Antibody variants against PRTRC system protein C

The target is bacterial PRTRC system protein C: MAIQTTTLTRSFSYGGMTLPDPGKSLSLEDVRDVYAAAYPELVSASIEGPEKRGDNLIYTFKKGVGTKG

The starting binder is an antibody Fv, a pair of heavy-chain and light-chain variable domains: VH: EVQLVESGGGLVQPGGSLRLSCAASGFTFSSSLMNWVRQAPGKGLEWVGEIKEKSSGYTTHYAESVKGRFTISRDDSKNSLYLQMNSLKTEDTAVYYCARFGYPRLIGGRYVEAPNPWGQGTTVTVSS VL: DIVMTQTPLSLSVTPGQPASISCKSSQSHVNIFISLLLNWVLQKPGQSPQRLIYEASKRASGVPDRFSGSGSGTDFTLKISRVEAEDVGVYYCMQDYDGPTFGQGTKLEIK

The two are predicted to dock like this:
């Protein structure tokens, strides 16, 4: 008999790419700054979500491109 | 400039309770994931637990050695971190540090090393 | 839990000579991220801990260039090219990838 344990894990999305969680003990802003090393535009990105997708909680980085109210 | 100042340590009997406080200044406390770390006399550093920032829902995680006995909380309006310690054991005798572990920020097109402060510590002695 | 294992646990060094401290991680899960959040911390006698190295190899502000970090995957090294009297203390490796954990510490002494 298999014992199944389902644990939600966070992961990240930017521009359609799935980005793995670089550290479970990092704040969401820390994660953004980790990825800003590769994607400098993320420095000022907003963080949206989470969206549940299967066993994952997906946070999405979005560049500000227009008026926000 | 960036400071963490622990307080509330003292002498307590086994089975007792104690509440530690950590006052933060010089950084944006409300967006910071905060940690408690302890060091028993003559021993190494031991992580006690963390509390996540508001955007992550203030969730907490604990080392197995303290799970169920210790509770971490925070008050962002007071820039304060707390550790409620219940059912204390002699093994909990240590200097307790609050700490922020951070990652460099990109500010104004330049990478700025994030402050990684540790407080001076507050001593808890659990003795009969 | 990710266990960090340091060797040696004690080191006695003649001033001006090099020193090397090893740290191994028990976790093979996504090794590149362990390197990203691998820190070295120094606790000088009577002081609070202070970060020396972050991202396995980057020196924190104010840390002399005689300190260097290297490694990836599960194996990491801190080197001091020429030990000075002010370098005495206990050195810890620390991962912050999944619930922070510390190595046992390496006590550096001058002989």
């Amino acid at each position: 008999m298999a014992i199944q344990t389902t644990t939600l894990t966070r992961s990240f999305s930017y521009g359609g790419m799935t980005l793995p969680d670089p550290g479970k003990s990092l704040s969401l802003e820390d994660v953004r700054d980790v990825y800003a090393a590769a994607y400098p535009e993320l420095v000022s990105a907003s963080i949206e979500g989470p969206e549940k997708r299967g066993d994952n909680l997906i946070y999405t980085f979005k560049k500000g491109v227009g008026t926000k109210g | 400039e960036v400071q963490l100042v622990e307080s509330g340590g003292g002498l307590v009997q086994p089975g007792g309770s104690l509440r530690l406080s950590c006052a933060a200044s010089g950084f944006t406390f409300s967006s910071s994931l905060m940690n408690w770390v302890r060091q028993a006399p003559g021993k190494g550093l031991e992580w006690v637990g963390e509390i996540k920032e508001k955007s992550s829902g203030y969730t907490t995680h604990y080392a197995e050695s303290v799970k169920g006995r210790f509770t971490i909380s925070r008050d962002d309006s007071k820039n304060s971190l707390y550790l409620q310690m219940n059912s204390l054991k002699t093994e909990d005798t240590a200097v307790y540090y609050c700490a922020r572990f951070g990652y460099p920020r990109l500010i104004g097109g330049r990478y700025v090393e994030a402050p990684n402060p540790w407080g001076q510590g507050t001593t808890v002695t659990v003795s009969s | 839990d990710i266990v960090m294992t340091q060797t040696p646990l004690s080191l006695s060094v003649t001033p001006g000579q090099p020193a090397s401290i090893s740290c191994k991680s028990s976790q093979s899960h996504v090794n590149i991220f362990i390197s990203l959040l691998l820190n070295w911390v120094l606790q000088k006698p009577g002081q609070s801990p202070q970060r020396l190295i972050y991202e396995a190899s980057k020196r924190a502000s104010g840390v002399p260039d005689r300190f260097s970090g290297s490694g990836s995957g599960t194996d990491f090294t801190l080197k001091i090219s020429r030990v000075e009297a002010e370098d005495v203390g206990v050195y810890y490796c620390m991962q912050d990838y999944d619930g922070p954990t510390f190595g046992q510490g390496t006590k550096l002494e001058i002989k």

The site centers on a target loop, P20 to S27, and the helical stretch after it, L28 to A37. Nearby are the target's helical V43, strand residues R10, I47, E48 and Y59, and loop residues G49 and P50. Numbering runs sequentially along each chain and follows no antibody convention.

All structures and binding outcomes here are computed predictions, not measurements. Each mutant is compared with the parent, the best design up to that point.

1. The mutation is E to W at position 53 in heavy-chain CDR-H2, one of the antibody's binding loops. The parent cannot be placed reliably on the target, so the glutamate's contacts are unknown. The change is predicted to be harmful and is dropped. It trades a charge for a bulky ring, but the mutant's placement is also uncertain, so no contact explains the result.

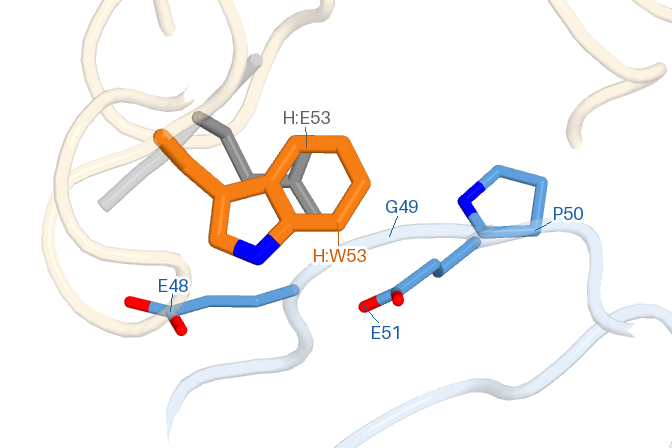
Heavy-chain E to W at position 53, with the parent laid onto the mutant's pose, shows the old side chain in gray, the new in orange, and target E48, G49, P50 and E51 in blue. The close-ups each come from a single predicted structure, whose polar contacts are dashed; the text goes by what most predictions agree on, which may be fewer bonds.

2. In heavy-chain CDR-H3, Y to H at position 103 replaces a tyrosine whose partners are likewise unresolved. The smaller, more polar ring is predicted to be harmless. No dependable pose emerges, and the parent stays.

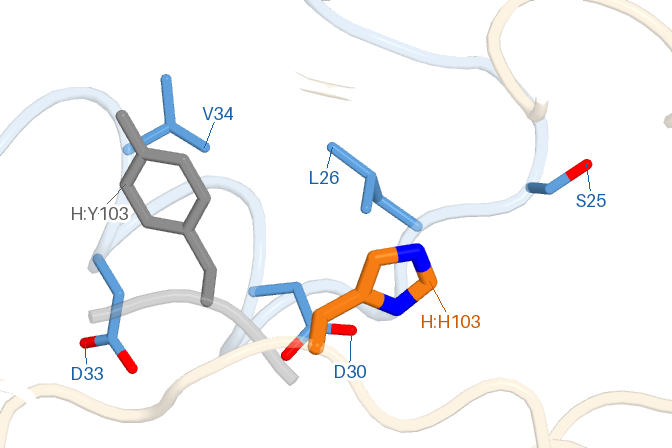
Heavy-chain Y to H at position 103 appears with target S25, L26, D30, D33 and V34.

3. Heavy-chain S to A at position 56 removes a CDR-H2 hydroxyl that has no known partner. Predicted binding is about the same, so serine remains. With the pose still unsettled, this says little about what the position prefers.

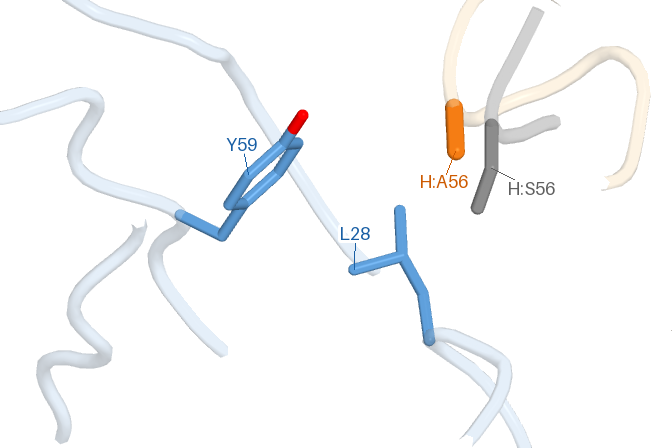
Target L28 and Y59 are drawn with heavy-chain S to A at position 56.

4. Heavy-chain L to V at position 106 shortens a hydrophobic CDR-H3 side chain whose contacts cannot be assigned. The swap is predicted to be harmless, but it brings neither a gain nor a trustworthy pose. Leucine stays.

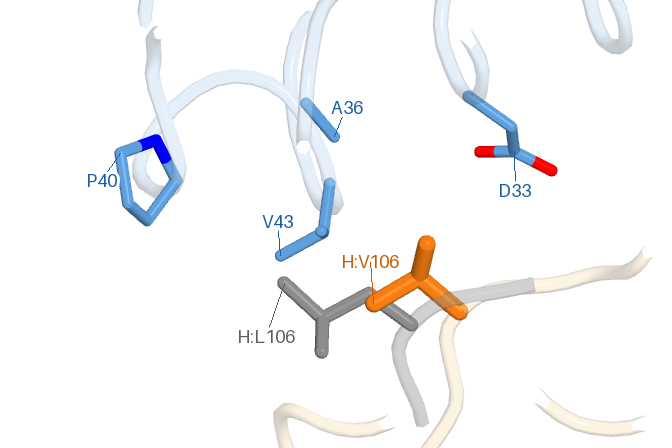
Heavy-chain L to V at position 106 is shown with target D33, A36, P40 and V43.

5. In light-chain CDR-L1, F to L at position 33 removes an aromatic ring, again with no established contacts. This is predicted to be harmful, and phenylalanine is retained. The ring may offer a better packing surface, though neither structure is reliable enough to show it.

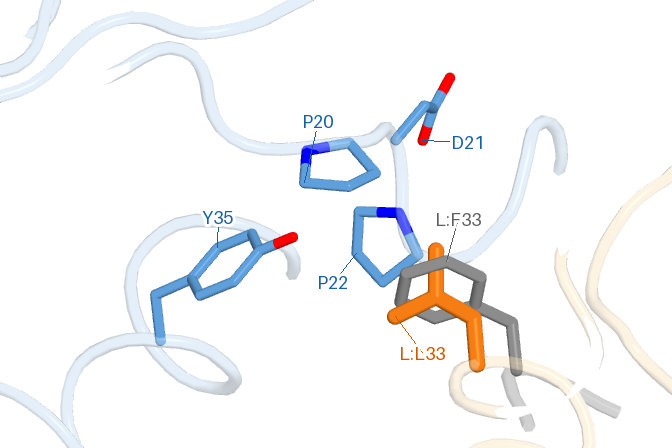
Light-chain F to L at position 33 appears with target P20, D21, P22 and Y35.

6. Heavy-chain S to M at position 55 replaces a small polar CDR-H2 residue whose place on the target is unknown. The mutation is predicted to be very helpful, and this mutant becomes the parent. The complex now has a credible pose, with methionine lying against target L28, I47 and E48. Its long, flexible side chain probably anchors the loop on a largely hydrophobic patch that serine is too short and polar to cover.

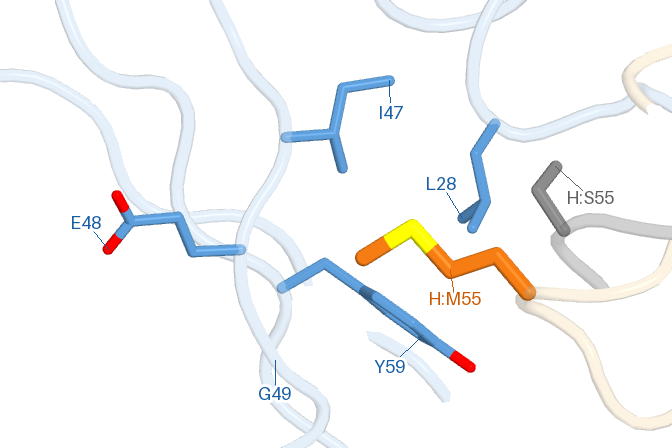
Heavy-chain S to M at position 55 is shown with target L28, I47, E48, G49 and Y59.

7. Next door, heavy-chain S to E at position 56 replaces a serine that only grazes target L28 and Y59. The change is predicted to be harmless, with no clear gain, and is not kept. The glutamate forms a salt bridge with target R10 and rests against target L28. Elsewhere, heavy-chain Y103 trades packing on target D33 for target L26, and light-chain F33 gains target Y35. However, heavy-chain L106 leaves target V43, and heavy-chain Y111 loses its hydrogen bond to the target A37 backbone. These losses may cancel the benefit of the charge pair.

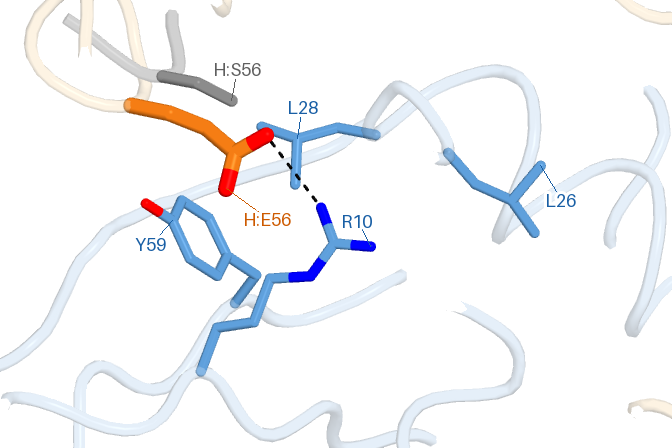
Heavy-chain S to E at position 56 appears with target R10, L26, L28 and Y59.

8. Heavy-chain E to D at position 53 shortens a glutamate that now lies against target S27 and hydrogen-bonds to the target L28 backbone. The result is predicted to be harmful, so glutamate stays. Aspartate only brushes target L28. Hydrogen bonds also disappear from heavy-chain E50 and light-chain Y97 to target S25, and from heavy-chain Y111 to target A37. Since the charge is unchanged, reach is the likely issue: one methylene less appears to leave the carboxylate short of its partner.

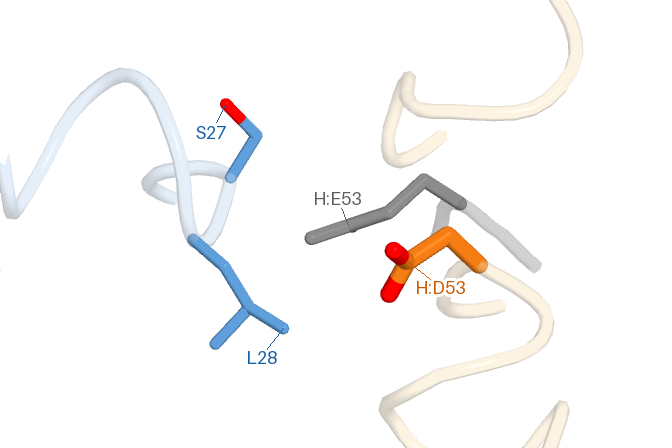
Target S27 and L28 are drawn with heavy-chain E to D at position 53.

9. In light-chain CDR-L3, D to Y at position 98 replaces an aspartate that sits against target K24 and forms a salt bridge with it. Predicted to be harmful, the mutation is discarded. Tyrosine finds no lasting contact, and the backbone hydrogen bond between light-chain Y97 and target S25 goes. So do the packing of heavy-chain L106 on target V43 and the hydrogen bond from heavy-chain Y111 to target A37. The charge pair probably helps seat the antibody, a job a neutral ring does not take over.

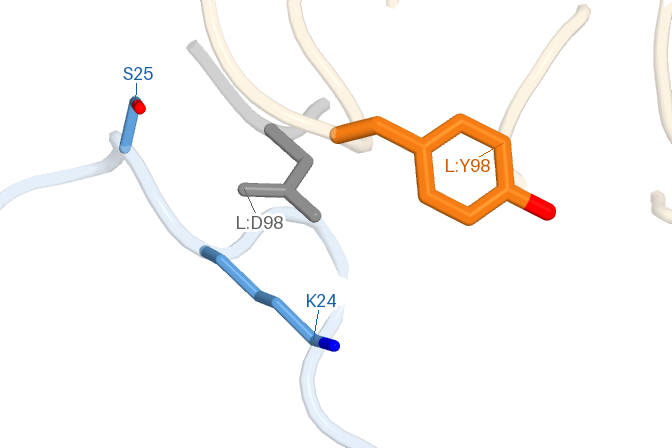
Light-chain D to Y at position 98 is shown with target K24 and S25.

10. In heavy-chain CDR-H1, L to N at position 33 replaces a leucine that spans target S25, L26 and S27. This is predicted to be harmless, and the parent is unchanged. Asparagine keeps the contact with target S27 and hydrogen-bonds to the target S25 backbone, while heavy-chain E50 loses its own bond to that serine. Heavy-chain E53 gains packing on target L28, and heavy-chain K52 no longer sits near the like charge of target R10. The gains and losses seem to balance.

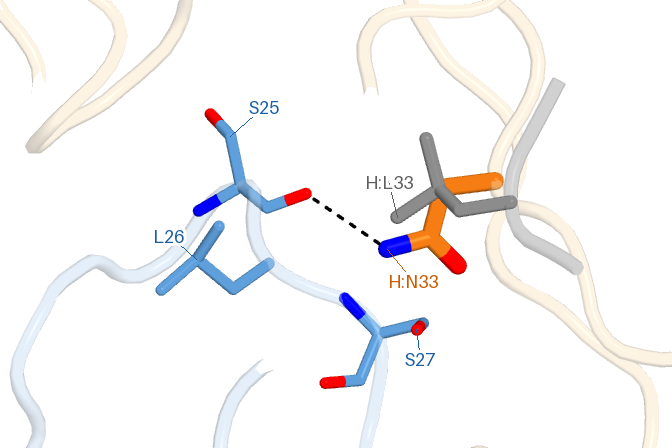
Heavy-chain L to N at position 33 appears with target S25, L26 and S27.

11. Heavy-chain L to V at position 33 replaces the same leucine, lying across target S25 to S27. Valine is predicted to be helpful and is carried forward. It packs only against target S27, and heavy-chain E50 loses its hydrogen bond to target S25. The contacts do not explain the gain, though a compact, beta-branched residue might fit this parent more comfortably.

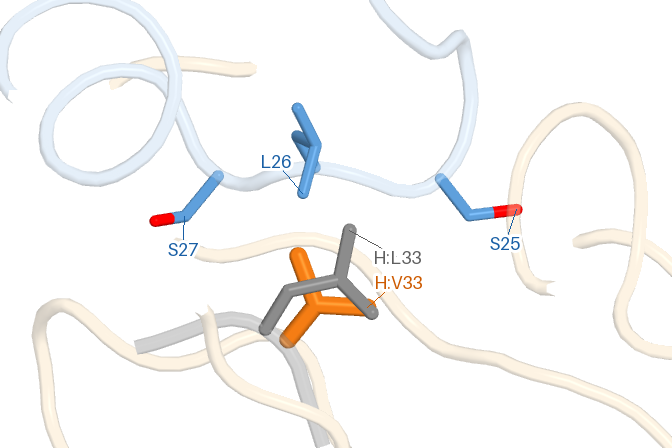
Heavy-chain L to V at position 33 appears with target S25, L26 and S27.

12. Heavy-chain S to E at position 56 is tried on the valine-bearing parent, where serine still only skims target L28 and Y59. This time it is predicted to be helpful, and it joins the parent. Glutamate again pairs with target R10 and rests on target L28, while heavy-chain M55 extends to target G49. The losses seen in mutant 7 do not recur, which may let the salt bridge pay off. A mutation's value can depend on the sequence around it.

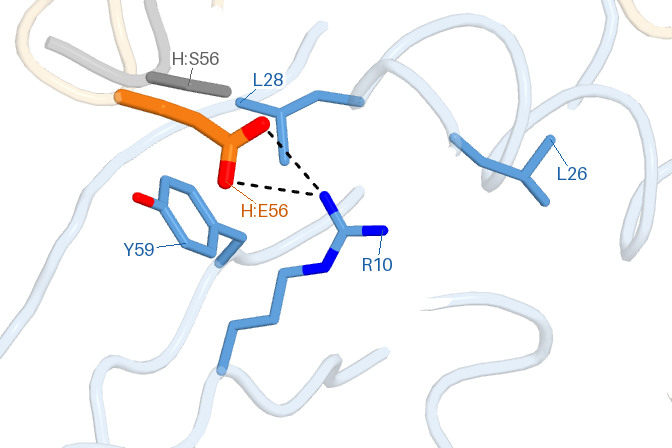
Target R10, L26, L28 and Y59 are drawn with heavy-chain S to E at position 56.

13. Heavy-chain G to A at position 102 adds a methyl group to a CDR-H3 residue in faint contact with target D30. The addition is predicted to be harmful and is dropped. Alanine touches target D30 just as lightly, while neighboring heavy-chain Y103 loses target V34 and gains target L26. That shift may account for the cost.

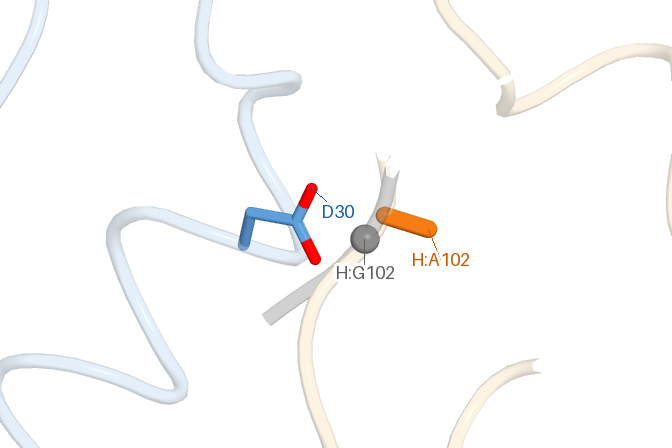
Heavy-chain G to A at position 102 is shown with target D30.

14. Two mutations come together: heavy-chain G to S at position 102 and light-chain D to F at position 96, in CDR-L3. The glycine just reaches target D30, and the aspartate just reaches target S25. The pair is predicted to be helpful, and both are kept. Serine still only grazes target D30, but heavy-chain Y103 gains a backbone hydrogen bond to that aspartate, and phenylalanine settles against target L26. Covering the leucine and adding the hydrogen bond are both plausible benefits. Neither mutation is tested alone, so neither can take the credit.

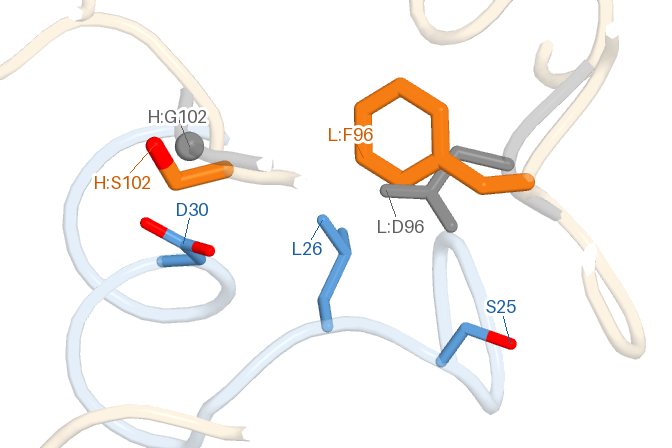
Light-chain D to F at position 96 and heavy-chain G to S at position 102 appear with target S25, L26 and D30.

15. Heavy-chain V to L at position 33 restores the starting residue where valine rests on target S27. The reversal is predicted to be harmless but no improvement, so valine stays. Leucine contacts target S25 and S27, heavy-chain E50 and light-chain Y97 gain hydrogen bonds to target S25, and heavy-chain E53 shifts its packing from target S27 to L28. Added contacts need not improve predicted binding, and valine's earlier advantage seems to depend on the parent.

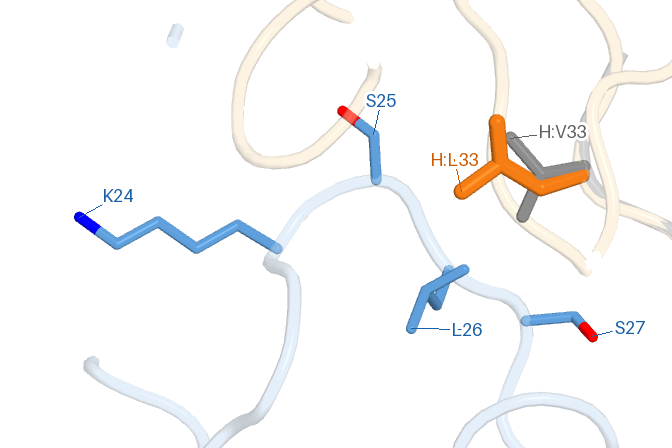
Heavy-chain V to L at position 33 is shown with target K24, S25, L26 and S27.

The best design overall is mutant 14: VH: EVQLVESGGGLVQPGGSLRLSCAASGFTFSSSVMNWVRQAPGKGLEWVGEIKEKMEGYTTHYAESVKGRFTISRDDSKNSLYLQMNSLKTEDTAVYYCARFSYPRLIGGRYVEAPNPWGQGTTVTVSS VL: DIVMTQTPLSLSVTPGQPASISCKSSQSHVNIFISLLLNWVLQKPGQSPQRLIYEASKRASGVPDRFSGSGSGTDFTLKISRVEAEDVGVYYCMQFYDGPTFGQGTKLEIK

It carries heavy-chain V33, M55, E56 and S102 and light-chain F96. Its interface is modelled with confidence, and it is predicted to bind far better than the start.

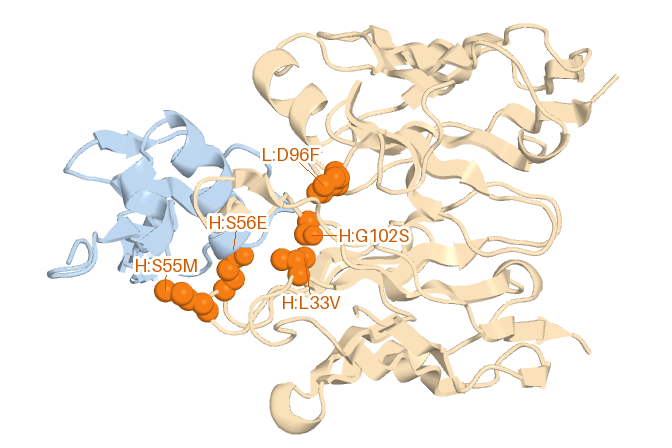
The whole final complex shows the target in pale blue and the binder in pale orange, with side chains that differ from the start as orange spheres.

Against this target, the predictions favor hydrophobic anchors bordered by matched charges. The clearest anchor is a long nonpolar side chain at heavy-chain position 55, covering target L28 and I47. Beside it, they favor glutamate at heavy-chain position 53 to reach the target L28 backbone and, depending on the parent, at heavy-chain position 56 to meet target R10. Along the target loop, they favor an acid at light-chain position 98 for target K24 and an aromatic ring at light-chain position 33, which ends up on target P20 and P22. Light-chain F96, on target L26, is supported only together with heavy-chain S102. Heavy-chain position 33 is more tolerant, with valine matching or beating leucine.

In the final model, CDR-H3 covers the helical part of the site. Heavy-chain R105, never varied here, pairs with target D30 and D33, while heavy-chain Y103, L106 and Y111 supply aromatic and aliphatic packing.

The predictions argue against aspartate or tryptophan at heavy-chain position 53, alanine at heavy-chain position 102, leucine at light-chain position 33, and tyrosine in place of the acid at light-chain position 98.